Interviewer: The target is a mycothiol-dependent maleylpyruvate isomerase metal-binding domain-containing protein from Actinomycetes.

Target sequence: MTQTFVDAAGLAQIDRDRSAVIAEAEGRAALQVLEKLGDDDWERPTDCVEWDVRTLVSHLVAQCEDNISLRTMLRREIAGRRRHRSKGPIDAHMAAQVEDHTGASGPGLVAEFAELWPRAVQARRSRPGLMRRANLDIGMPSAPRVSVGHLLDTIYNRDLWMHRIDLARATGQTITIGDHDGQIVERAIRDLA

Starting minibinder: MIKAFLALLKKFDSDNPYEAFMVRKILLFFAQLFLNSLKESKERGDDDDDDDREEFKELIKQMKRFLKRNFPEDSNFYQQALDILEEIEQMLK

Predicted starting complex, target first:
């Protein structure tokens, strides 16, 4: 067993440069899973019960686009509130994300993710400190208020990590574990505590 | 991290779908991590880690309790997670 990451009470907000290193590692791991997807995989259901594999990958691409362009993120927030009133805000936003990629091919989405993920990581890293101090409600009773900095530096890395597992499970791939996985997991446990 | 995860498993009782989604992934991470660790030990022929074996058995017991308490037994997630945990148990015998 590696050294535990359970010193969570003493964990400061992760440094944005360290977060980018973790994000790059997670992006490489996710791309390995994405590059193994074959023609028979795209319509398989995932643990995200409303999404098949293609739709889940649409969400990953759209999340990159949101990170890169604040205008796109805001447009989808508004579209979600207008078109998906019955959903909570996060689910409504994600519905708008996947609608923007209706009809996209699986291989096309993988190519877009490969191009966009590094740009998304850089965009998140570049957001100014004043923006990062704003607070959000992300719908977690255990973590009722988080900063934009926490969203950019912790939550987006966690989101890709969780969906890499979803993709691997949906398609019968082995869940690969590297050193960066533990850094993501320890912070997820802290947020749930 | 293992100690914090055990505490989480014993106390987790959230109706929130996002929190449940996260805990599922964390559980799968630990299950796969333990399976990998046991397979690696077996390849080396290392059979003198009785203390580690007992710690793994206790963690597996708690993970099974969590699964039973929080998921229908006929759910795809429950069955897939249980399959991994039972493989680990067979390797611990």
């Amino acid at each position: 067993m590696t050294q535990t990451f359970v010193d969570a009470a003493g964990l400061a907000q992760i440094d944005r440069d360290r977060s980018a290193v973790i994000a790059e590692a997670e992006g490489r791991a996710a791309l390995q899973v994405l590059e193994k997807l074959g023609d028979d995989d795209w319509e398989r259901p995932t643990d995200c019960v409303e999404w098949d594999v293609r739709t889940l990958v649409s969400h990953l691409v759209a999340q990159c686009e949101d990170n890169i362009s604040l205008r796109t993120m805001l447009r989808r927030e508004i579209a979600g509130r207008r078109r998906h009133r019955s959903k909570g805000p996060i689910d409504a936003h994600m519905a708008a994300q996947v609608e923007d990629h209706t009809g996209a091919s699986g291989p096309g989405l993988v190519a877009e993710f490969a191009e966009l993920w590094p740009r998304a990581v850089q965009a998140r890293r570049s957001r100014p400190g004043l923006m990062r101090r704003a607070n959000l409600d992300i719908g977690m009773p255990s973590a009722p208020r988080v900063s934009v900095g926490h969203l950019l530096d912790t939550i987006y890395n966690r989101d890709l990590w969780m969906h890499r597992i979803d993709l691997a499970r949906a398609t019968g791939q082995t869940i690969t574990i590297g050193d960066h996985d533990g850094q993501i997991v320890e912070r997820a446990i802290r947020d749930l505590a | 991290m293992i100690k914090a995860f055990l505490a989480l498993l014993k106390k987790f009782d959230s109706d929130n779908p996002y929190e449940a989604f996260m805990v599922r992934k964390i559980l799968l991470f630990f299950a796969q991590l333990f399976l990998n660790s046991l397979k690696e030990s077996k390849e080396r022929g290392d059979d003198d880690d009785d203390d580690d074996r007992e710690e793994f058995k206790e963690l597996i017991k708690q993970m099974k309790r969590f699964l039973k308490r929080n998921f229908p037994e006929d759910s795809n997630f429950y069955q897939q997670a249980l399959d991994i945990l039972e493989e680990i148990e067979q390797m611990l015998k």

Designer: Every structure and binding effect we discuss is a prediction, and none has been measured.

Interviewer: The first trial makes the binder substitutions Phe21→Tyr and Met22→Arg, both in helix 2. Phe21 rests against target Cys48, Met162, His163 and Asp166, and Met22 against target Met140, Arg158, Met162, Ala188 and Leu192. Is this variant predicted to be the better binder?

Designer: No, it is predicted to be far worse, so the starting design remains the parent, meaning the best design so far. Tyr21 gains a hydrogen bond to target Asp166, but Arg22 keeps only target Met162 and Leu192, and the binder shifts. A charge probably suits methionine's largely greasy site poorly, though the two substitutions aren't separated here.

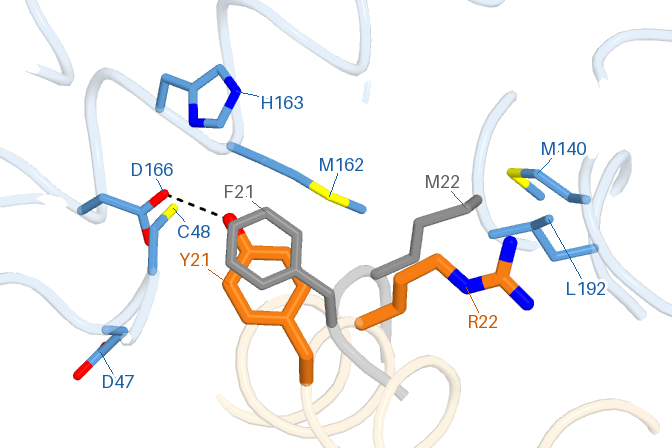
Phe21→Tyr and Met22→Arg, with old side chains gray, new ones orange, and target residues including Met162, Asp166 and Leu192 blue. The close-ups each come from a single predicted structure, whose polar contacts are dashed; the text goes by what most predictions agree on, which may be fewer bonds.

Interviewer: Binder Tyr18, in helix 2, touches target Met140 and Met162 and hydrogen-bonds to target Arg158. Does the Tyr18→Arg variant bind less or more avidly than the parent?

Designer: Far less avidly, by prediction, so it is dropped. Arg18 turns to target Ile90 and forms a salt bridge with target Asp91. That new pairing apparently cannot replace tyrosine's packing and hydrogen bonding in the original site.

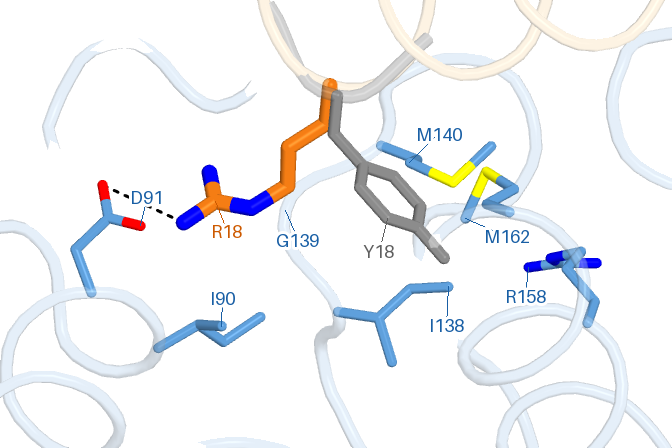
Tyr18→Arg, with target Ile90, Asp91, Met140, Arg158 and Met162.

Interviewer: Among the binder's loop residues, Phe12 grazes target Leu192, while Asn16 touches target Pro141 and hydrogen-bonds to the backbone of target Gly139. Would binding be better or worse after Phe12→Arg and Asn16→His?

Designer: Better, the prediction says, and both are carried forward. His16 keeps asparagine's contacts, and Arg12 has no stable target partner. Elsewhere, binder Tyr18 gains a hydrogen bond to target Asp159, and binder Ile26 and Leu28 reach target Val185 and Ile175, respectively. Helix 2 may sit better, but neither substitution can be credited alone.

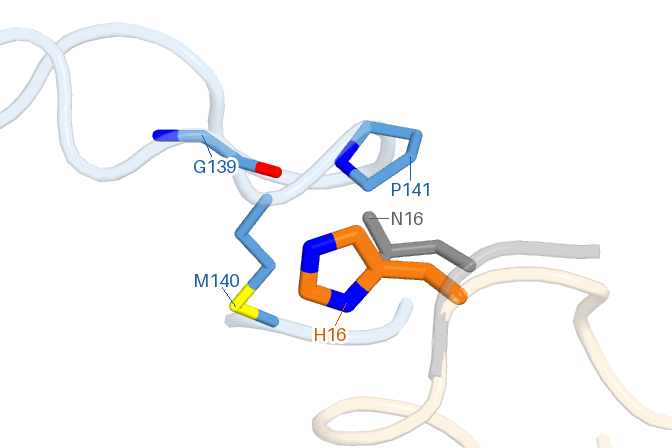
Asn16→His, with target Gly139, Met140 and Pro141.

Interviewer: Suppose Tyr18→Arg and Phe30→Leu were present. Binder Tyr18 now bonds to target Arg158 and Asp159, and Phe30, further along helix 2, leans on target Val185 and Ile189. Would this be a poorer binder?

Designer: Yes, it is predicted to be far poorer, and the parent stays. The binder cannot be placed reliably, so there are no new contacts to interpret. Arg18 was already damaging alone, which leaves the effect of Leu30 unknown.

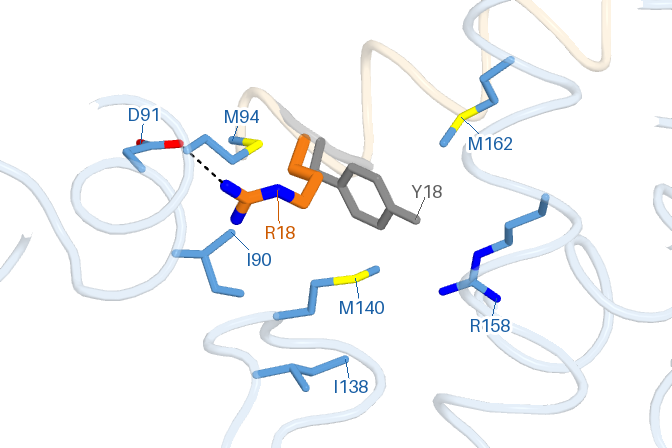
Tyr18→Arg, with target Ile90, Asp91, Met94, Met140 and Arg158.

Interviewer: In helix 2, Lys25 lies along target Trp161, Met162 and Ile165 and forms a salt bridge with target Asp166, while binder Gln32 touches target Ile177. Is the variant with Lys25→Glu and Gln32→Glu predicted to be better?

Designer: No, predicted worse, and neither is kept. Both glutamates preserve the packing, but Glu25 pairs with target Arg169 instead of Asp166 and sits near the negative target Asp47. Binder Asn76 and Gln80 lose their hydrogen bonds to that arginine. The charge reversal plausibly hurts, although Glu32 may contribute.

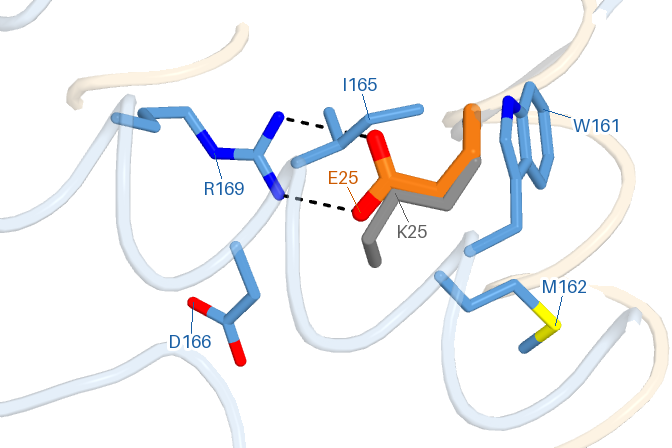
Lys25→Glu, with target Trp161, Met162, Ile165, Asp166 and Arg169.

Interviewer: In this parent, binder Phe21 contacts target Asp47. With Phe21→Tyr alone, is binding less or more avid?

Designer: About equally avid in the prediction, so the parent is unchanged. Tyr21 meets target Met162 and hydrogen-bonds to target His163 and Asp166. Those bonds may only repay the cost of taking a hydroxyl out of water.

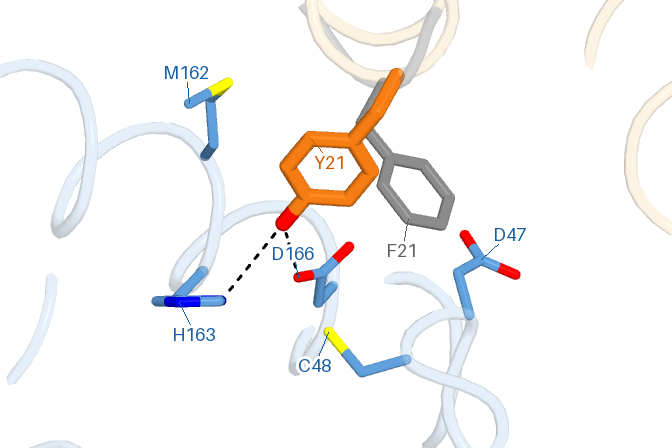
Phe21→Tyr, with target Asp47, Met162, His163 and Asp166.

Interviewer: Phe29, in binder helix 2, sits among target Trp161, Ile177, Asp181 and Val185. Would binding be better or worse after Phe29→Val?

Designer: Much worse, as modelled, so phenylalanine stays. Val29 retains the hydrophobic partners but no longer reaches target Asp181, and binder Tyr18 loses both hydrogen bonds. The small side chain probably underfills the site and unsettles the helix.

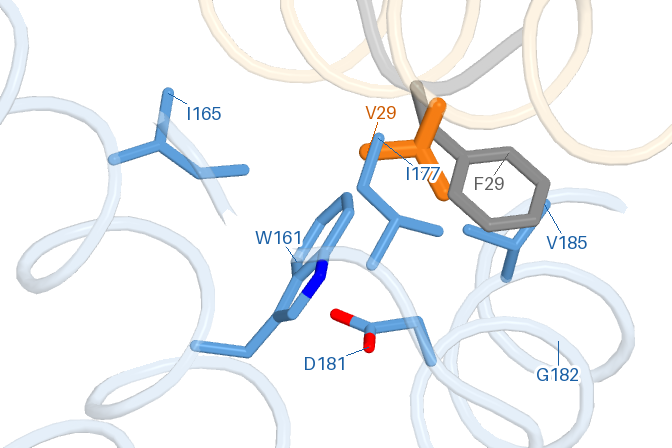
Phe29→Val, with target Trp161, Ile177, Asp181 and Val185.

Interviewer: Suppose the binder carried Phe21→Trp and Met22→Arg, replacing the ring beside target Asp47 and the methionine among target Met140, Arg158, Met162, Ala188 and Leu192. Would it be poorer?

Designer: Yes, far poorer by prediction, and both are discarded. Trp21 hydrogen-bonds to target Asp166, but Arg22 brings positive charge close to target Arg158, and binder Tyr18 trades its usual hydrogen bonds for one to target Asp91. Arg22 is the likely culprit, since both variants containing it fare badly, though it is never tried alone.

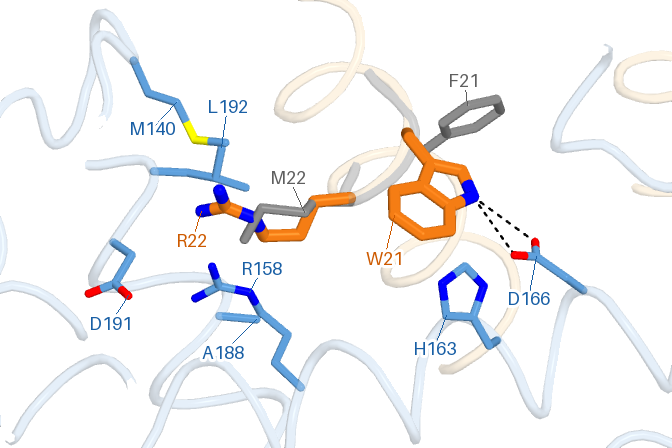
Met22→Arg and Phe21→Trp, with target Arg158, His163, Asp166 and Leu192.

Interviewer: On helix 2, Leu28 touches target Arg169 and Ile175, and binder Gln32 touches target Ile177. Is a variant with Leu28→Val and Gln32→Asn predicted to bind better?

Designer: No, it is predicted to be far worse and is set aside. Val28 contacts target Ile165 instead, and Asn32 only brushes target Ile175 and Ile177. Each side chain is a carbon shorter, so lost reach is a reasonable explanation.

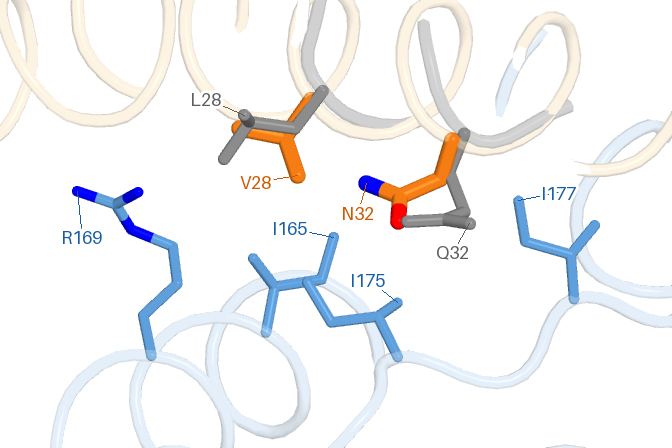
Leu28→Val and Gln32→Asn, with target Ile165, Arg169, Ile175 and Ile177.

Interviewer: Binder Phe30 covers target Val185 and Ile189, whereas Ser37, on the same binder helix, has no lasting target contact. Do Phe30→Met and Ser37→Trp make binding less or more avid?

Designer: Less avid, as computed, so the parent stands. Neither new residue holds a contact with the target. Flexible methionine may cover the patch less well than a ring, and tryptophan offers no visible compensation.

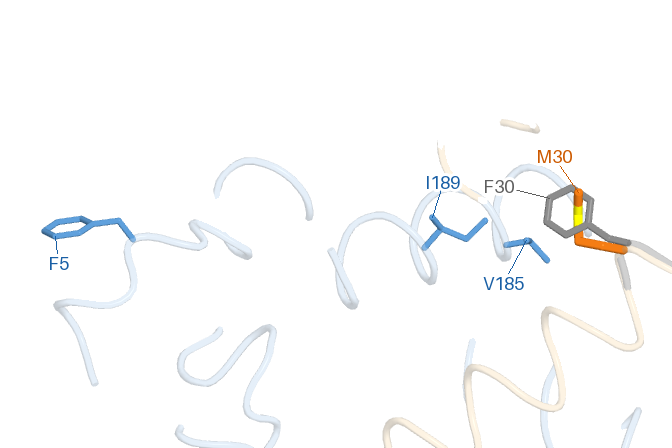
Phe30→Met, with target Phe5, Val185 and Ile189.

Interviewer: Binder Phe5, in helix 1, skims target Ile189, and binder Ile26, in helix 2, fits against target Val185, Ala188 and Ile189. Would binding be better or worse after Phe5→His and Ile26→Val?

Designer: The prediction is far worse, and neither is retained. No reliable bound arrangement emerges, so contacts cannot explain it. A more polar ring and a shorter side chain might weaken the interface or the binder's own fold.

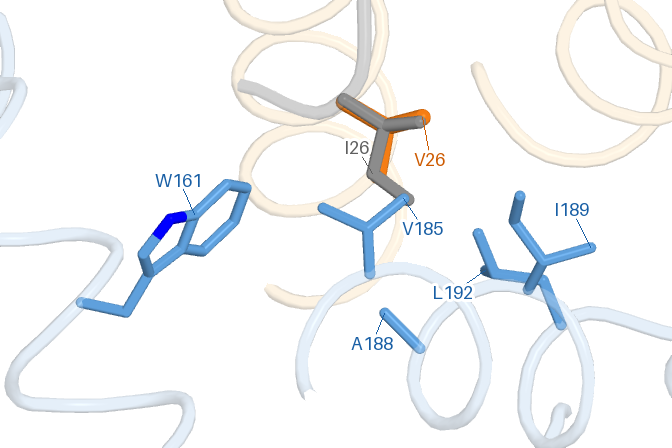
Ile26→Val, with target Trp161, Val185, Ala188 and Ile189.

Interviewer: Suppose Tyr18→Phe removed just the hydroxyl from the binder residue that lies against target Met140 and Met162 and bonds to target Arg158 and Asp159. Would binding be poorer?

Designer: Yes, it is expected to be far poorer, so tyrosine stays. Phe18 leaves those partners for target Ile90. The hydroxyl's hydrogen bonds appear to hold the ring in its site, which would also explain why arginine is no substitute.

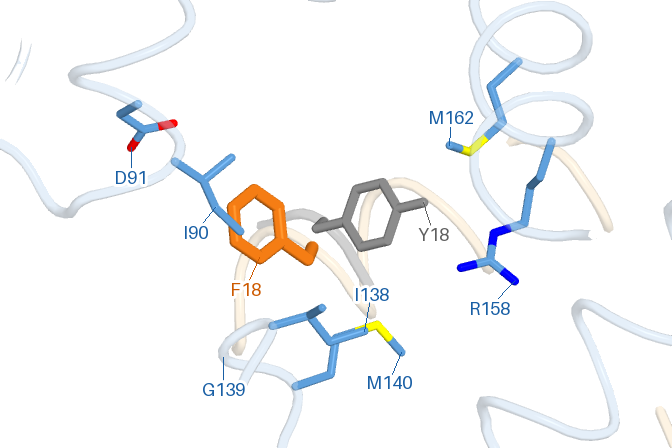
Tyr18→Phe, with target Ile90, Met140, Arg158 and Met162.

Interviewer: Gln80, in binder helix 4, touches and hydrogen-bonds to target Arg169. Is the Gln80→Asp variant predicted to be the better binder?

Designer: Yes, predicted better, and it becomes the parent. Asp80 forms a salt bridge with target Arg169. The charge pairing seems to outweigh the contacts that binder Leu28 and Asn76 lose with that arginine.

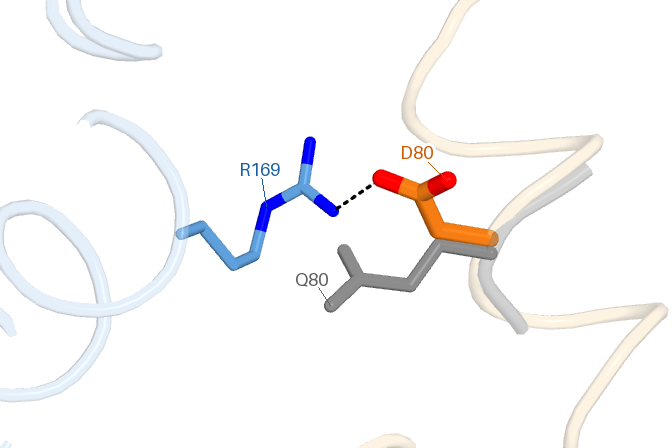
Gln80→Asp, with target Arg169.

Interviewer: Ala7, in binder helix 1, makes no consistent target contact. Does the Ala7→Ser variant bind less or more avidly?

Designer: About equally avidly, by prediction, and alanine is kept. Ser7 finds no partner either, so this small change probably goes unnoticed at the interface.

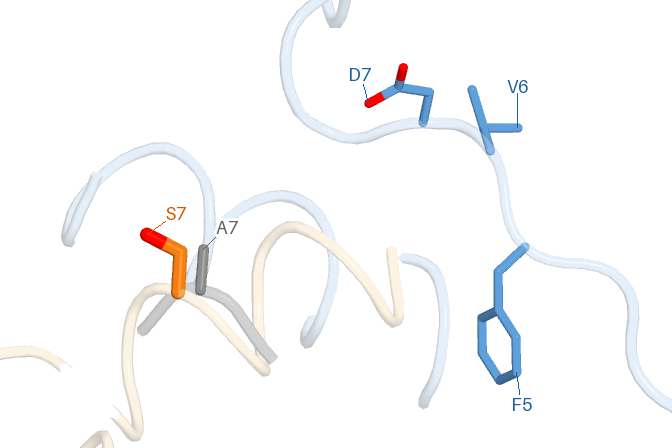
Ala7→Ser, with target Phe5, Val6 and Asp7.

Interviewer: Binder Phe21 now rests against target Cys48, Met162, His163 and Asp166, while binder Asp80 pairs with target Arg169. Would binding be better or worse after Phe21→Tyr and Asp80→Tyr?

Designer: Better, as modelled, and both enter the parent. Tyr21 hydrogen-bonds to target His163 and Asp166, while Tyr80 lies against target Arg169 and Ile175. Binder Lys25 adds a salt bridge to target Asp47, and binder Asn76 regains its bond to target Arg169. Tyr21 alone was neutral in an earlier parent, so the gain may come from Tyr80's broad packing or from the combination.

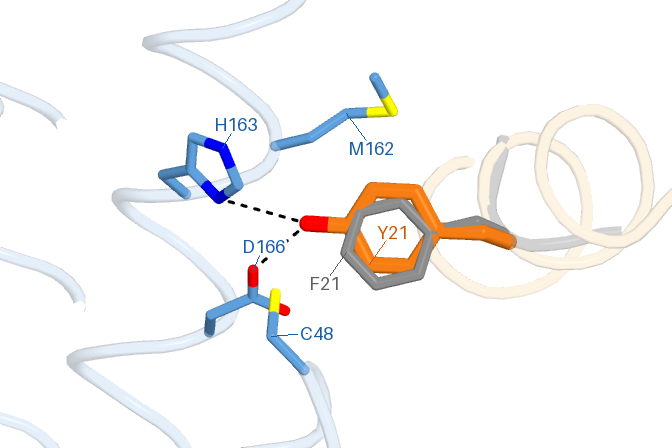
Phe21→Tyr, with target Cys48, Met162, His163 and Asp166.

Interviewer: Suppose Phe30→Ser and Phe77→Gln were present. Binder Phe30 contacts target Val185 and Ile189, and binder Phe77, in helix 4, just reaches target Arg169. Would this binder be poorer?

Designer: Yes, a far poorer one in the prediction, so both are dropped. Gln77 touches target Asp47 and Arg169, but Ser30 loses hold of the hydrophobic patch. That loss probably matters, although removing two aromatic rings could also loosen the binder's fold.

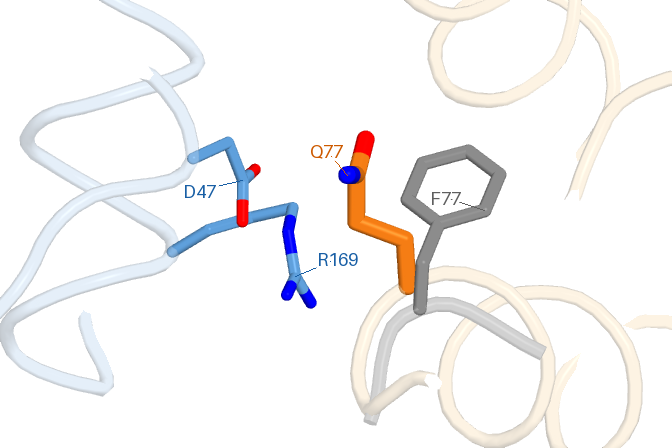
Phe77→Gln, with target Asp47 and Arg169.

Interviewer: Asn76, in binder helix 4, hydrogen-bonds to target Arg169. Is the Asn76→Ser variant predicted to bind better?

Designer: No, predicted comparable, and asparagine stays. Ser76 hardly reaches the arginine, which suggests that this hydrogen bond contributes little.

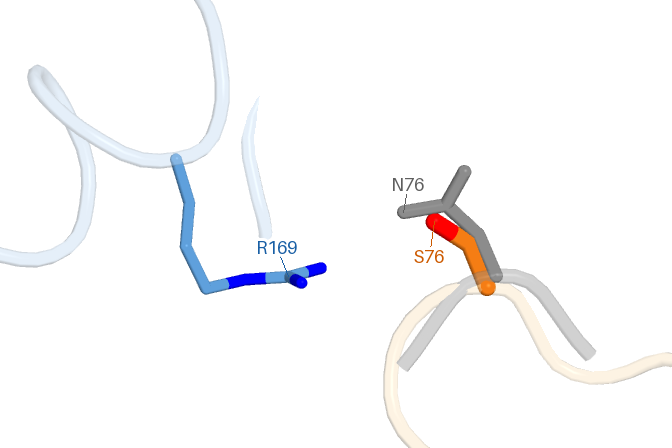
Asn76→Ser, with target Arg169.

Interviewer: Binder Lys25 bridges target Asp47 and Asp166, and binder Phe77 lightly touches target Arg169. With Lys25→Val and Phe77→Asp, is binding less or more avid?

Designer: Far less avid, as computed, so the parent holds. Val25 still touches target Trp161, Met162 and Ile165, but both salt bridges disappear. Asp77 pairs with target Arg169 while approaching the like-charged target Asp47. Lost attraction and added repulsion may both contribute.

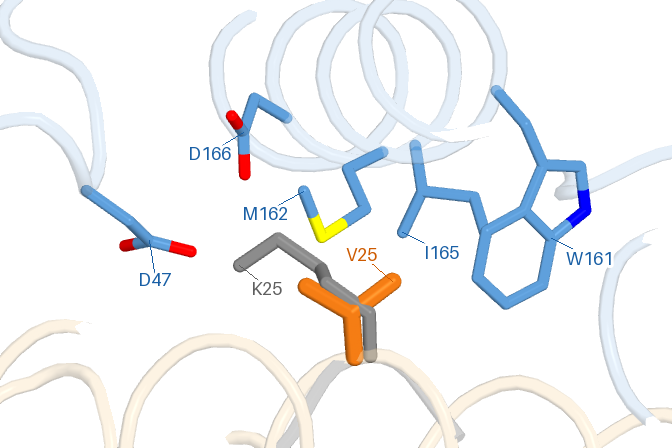
Lys25→Val, with target Asp47, Trp161, Met162, Ile165 and Asp166.

Interviewer: Which design comes out best overall?

Designer: The one carrying Phe12→Arg, Asn16→His, Phe21→Tyr and Gln80→Tyr, the last by way of aspartate. It is predicted to bind far better than the start, with a confidently modelled interface.

Final sequence: MIKAFLALLKKRDSDHPYEAYMVRKILLFFAQLFLNSLKESKERGDDDDDDDREEFKELIKQMKRFLKRNFPEDSNFYQYALDILEEIEQMLK

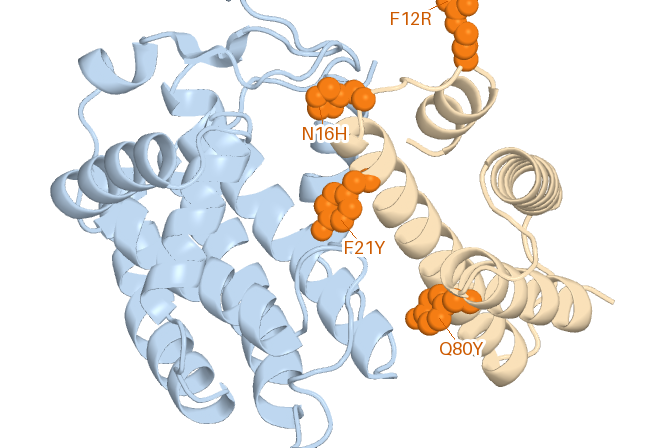
The final complex, with the target pale blue, the binder pale orange and side chains that differ from the start as orange spheres.

Interviewer: What does this target want from a binder?

Designer: The predictions favor a helix that combines hydrophobic packing with well-placed polar groups. The clearest preferences are binder Tyr18, whose hydroxyl reaches target Arg158 and Asp159, and a large ring at binder position 29, against target Trp161 and Val185. Paired substitutions suggest keeping the binder's hydrophobic Met22, Ile26, Leu28 and Phe30, along with Lys25 as a positive partner for target Asp47 and Asp166.

Around that core, they favor aspartate over glutamine at binder position 80, facing target Arg169, and tyrosine there still more when combined with binder Tyr21. Binder Arg12 and His16 are likewise supported only as a pair.

They disfavor replacing Tyr18 and, with the caution that paired substitutions require, putting arginine at position 22, removing the positive charge at 25 or shrinking the helix's hydrophobic side chains. A new salt bridge or hydrogen bond does not guarantee better predicted binding, especially when those central contacts are lost.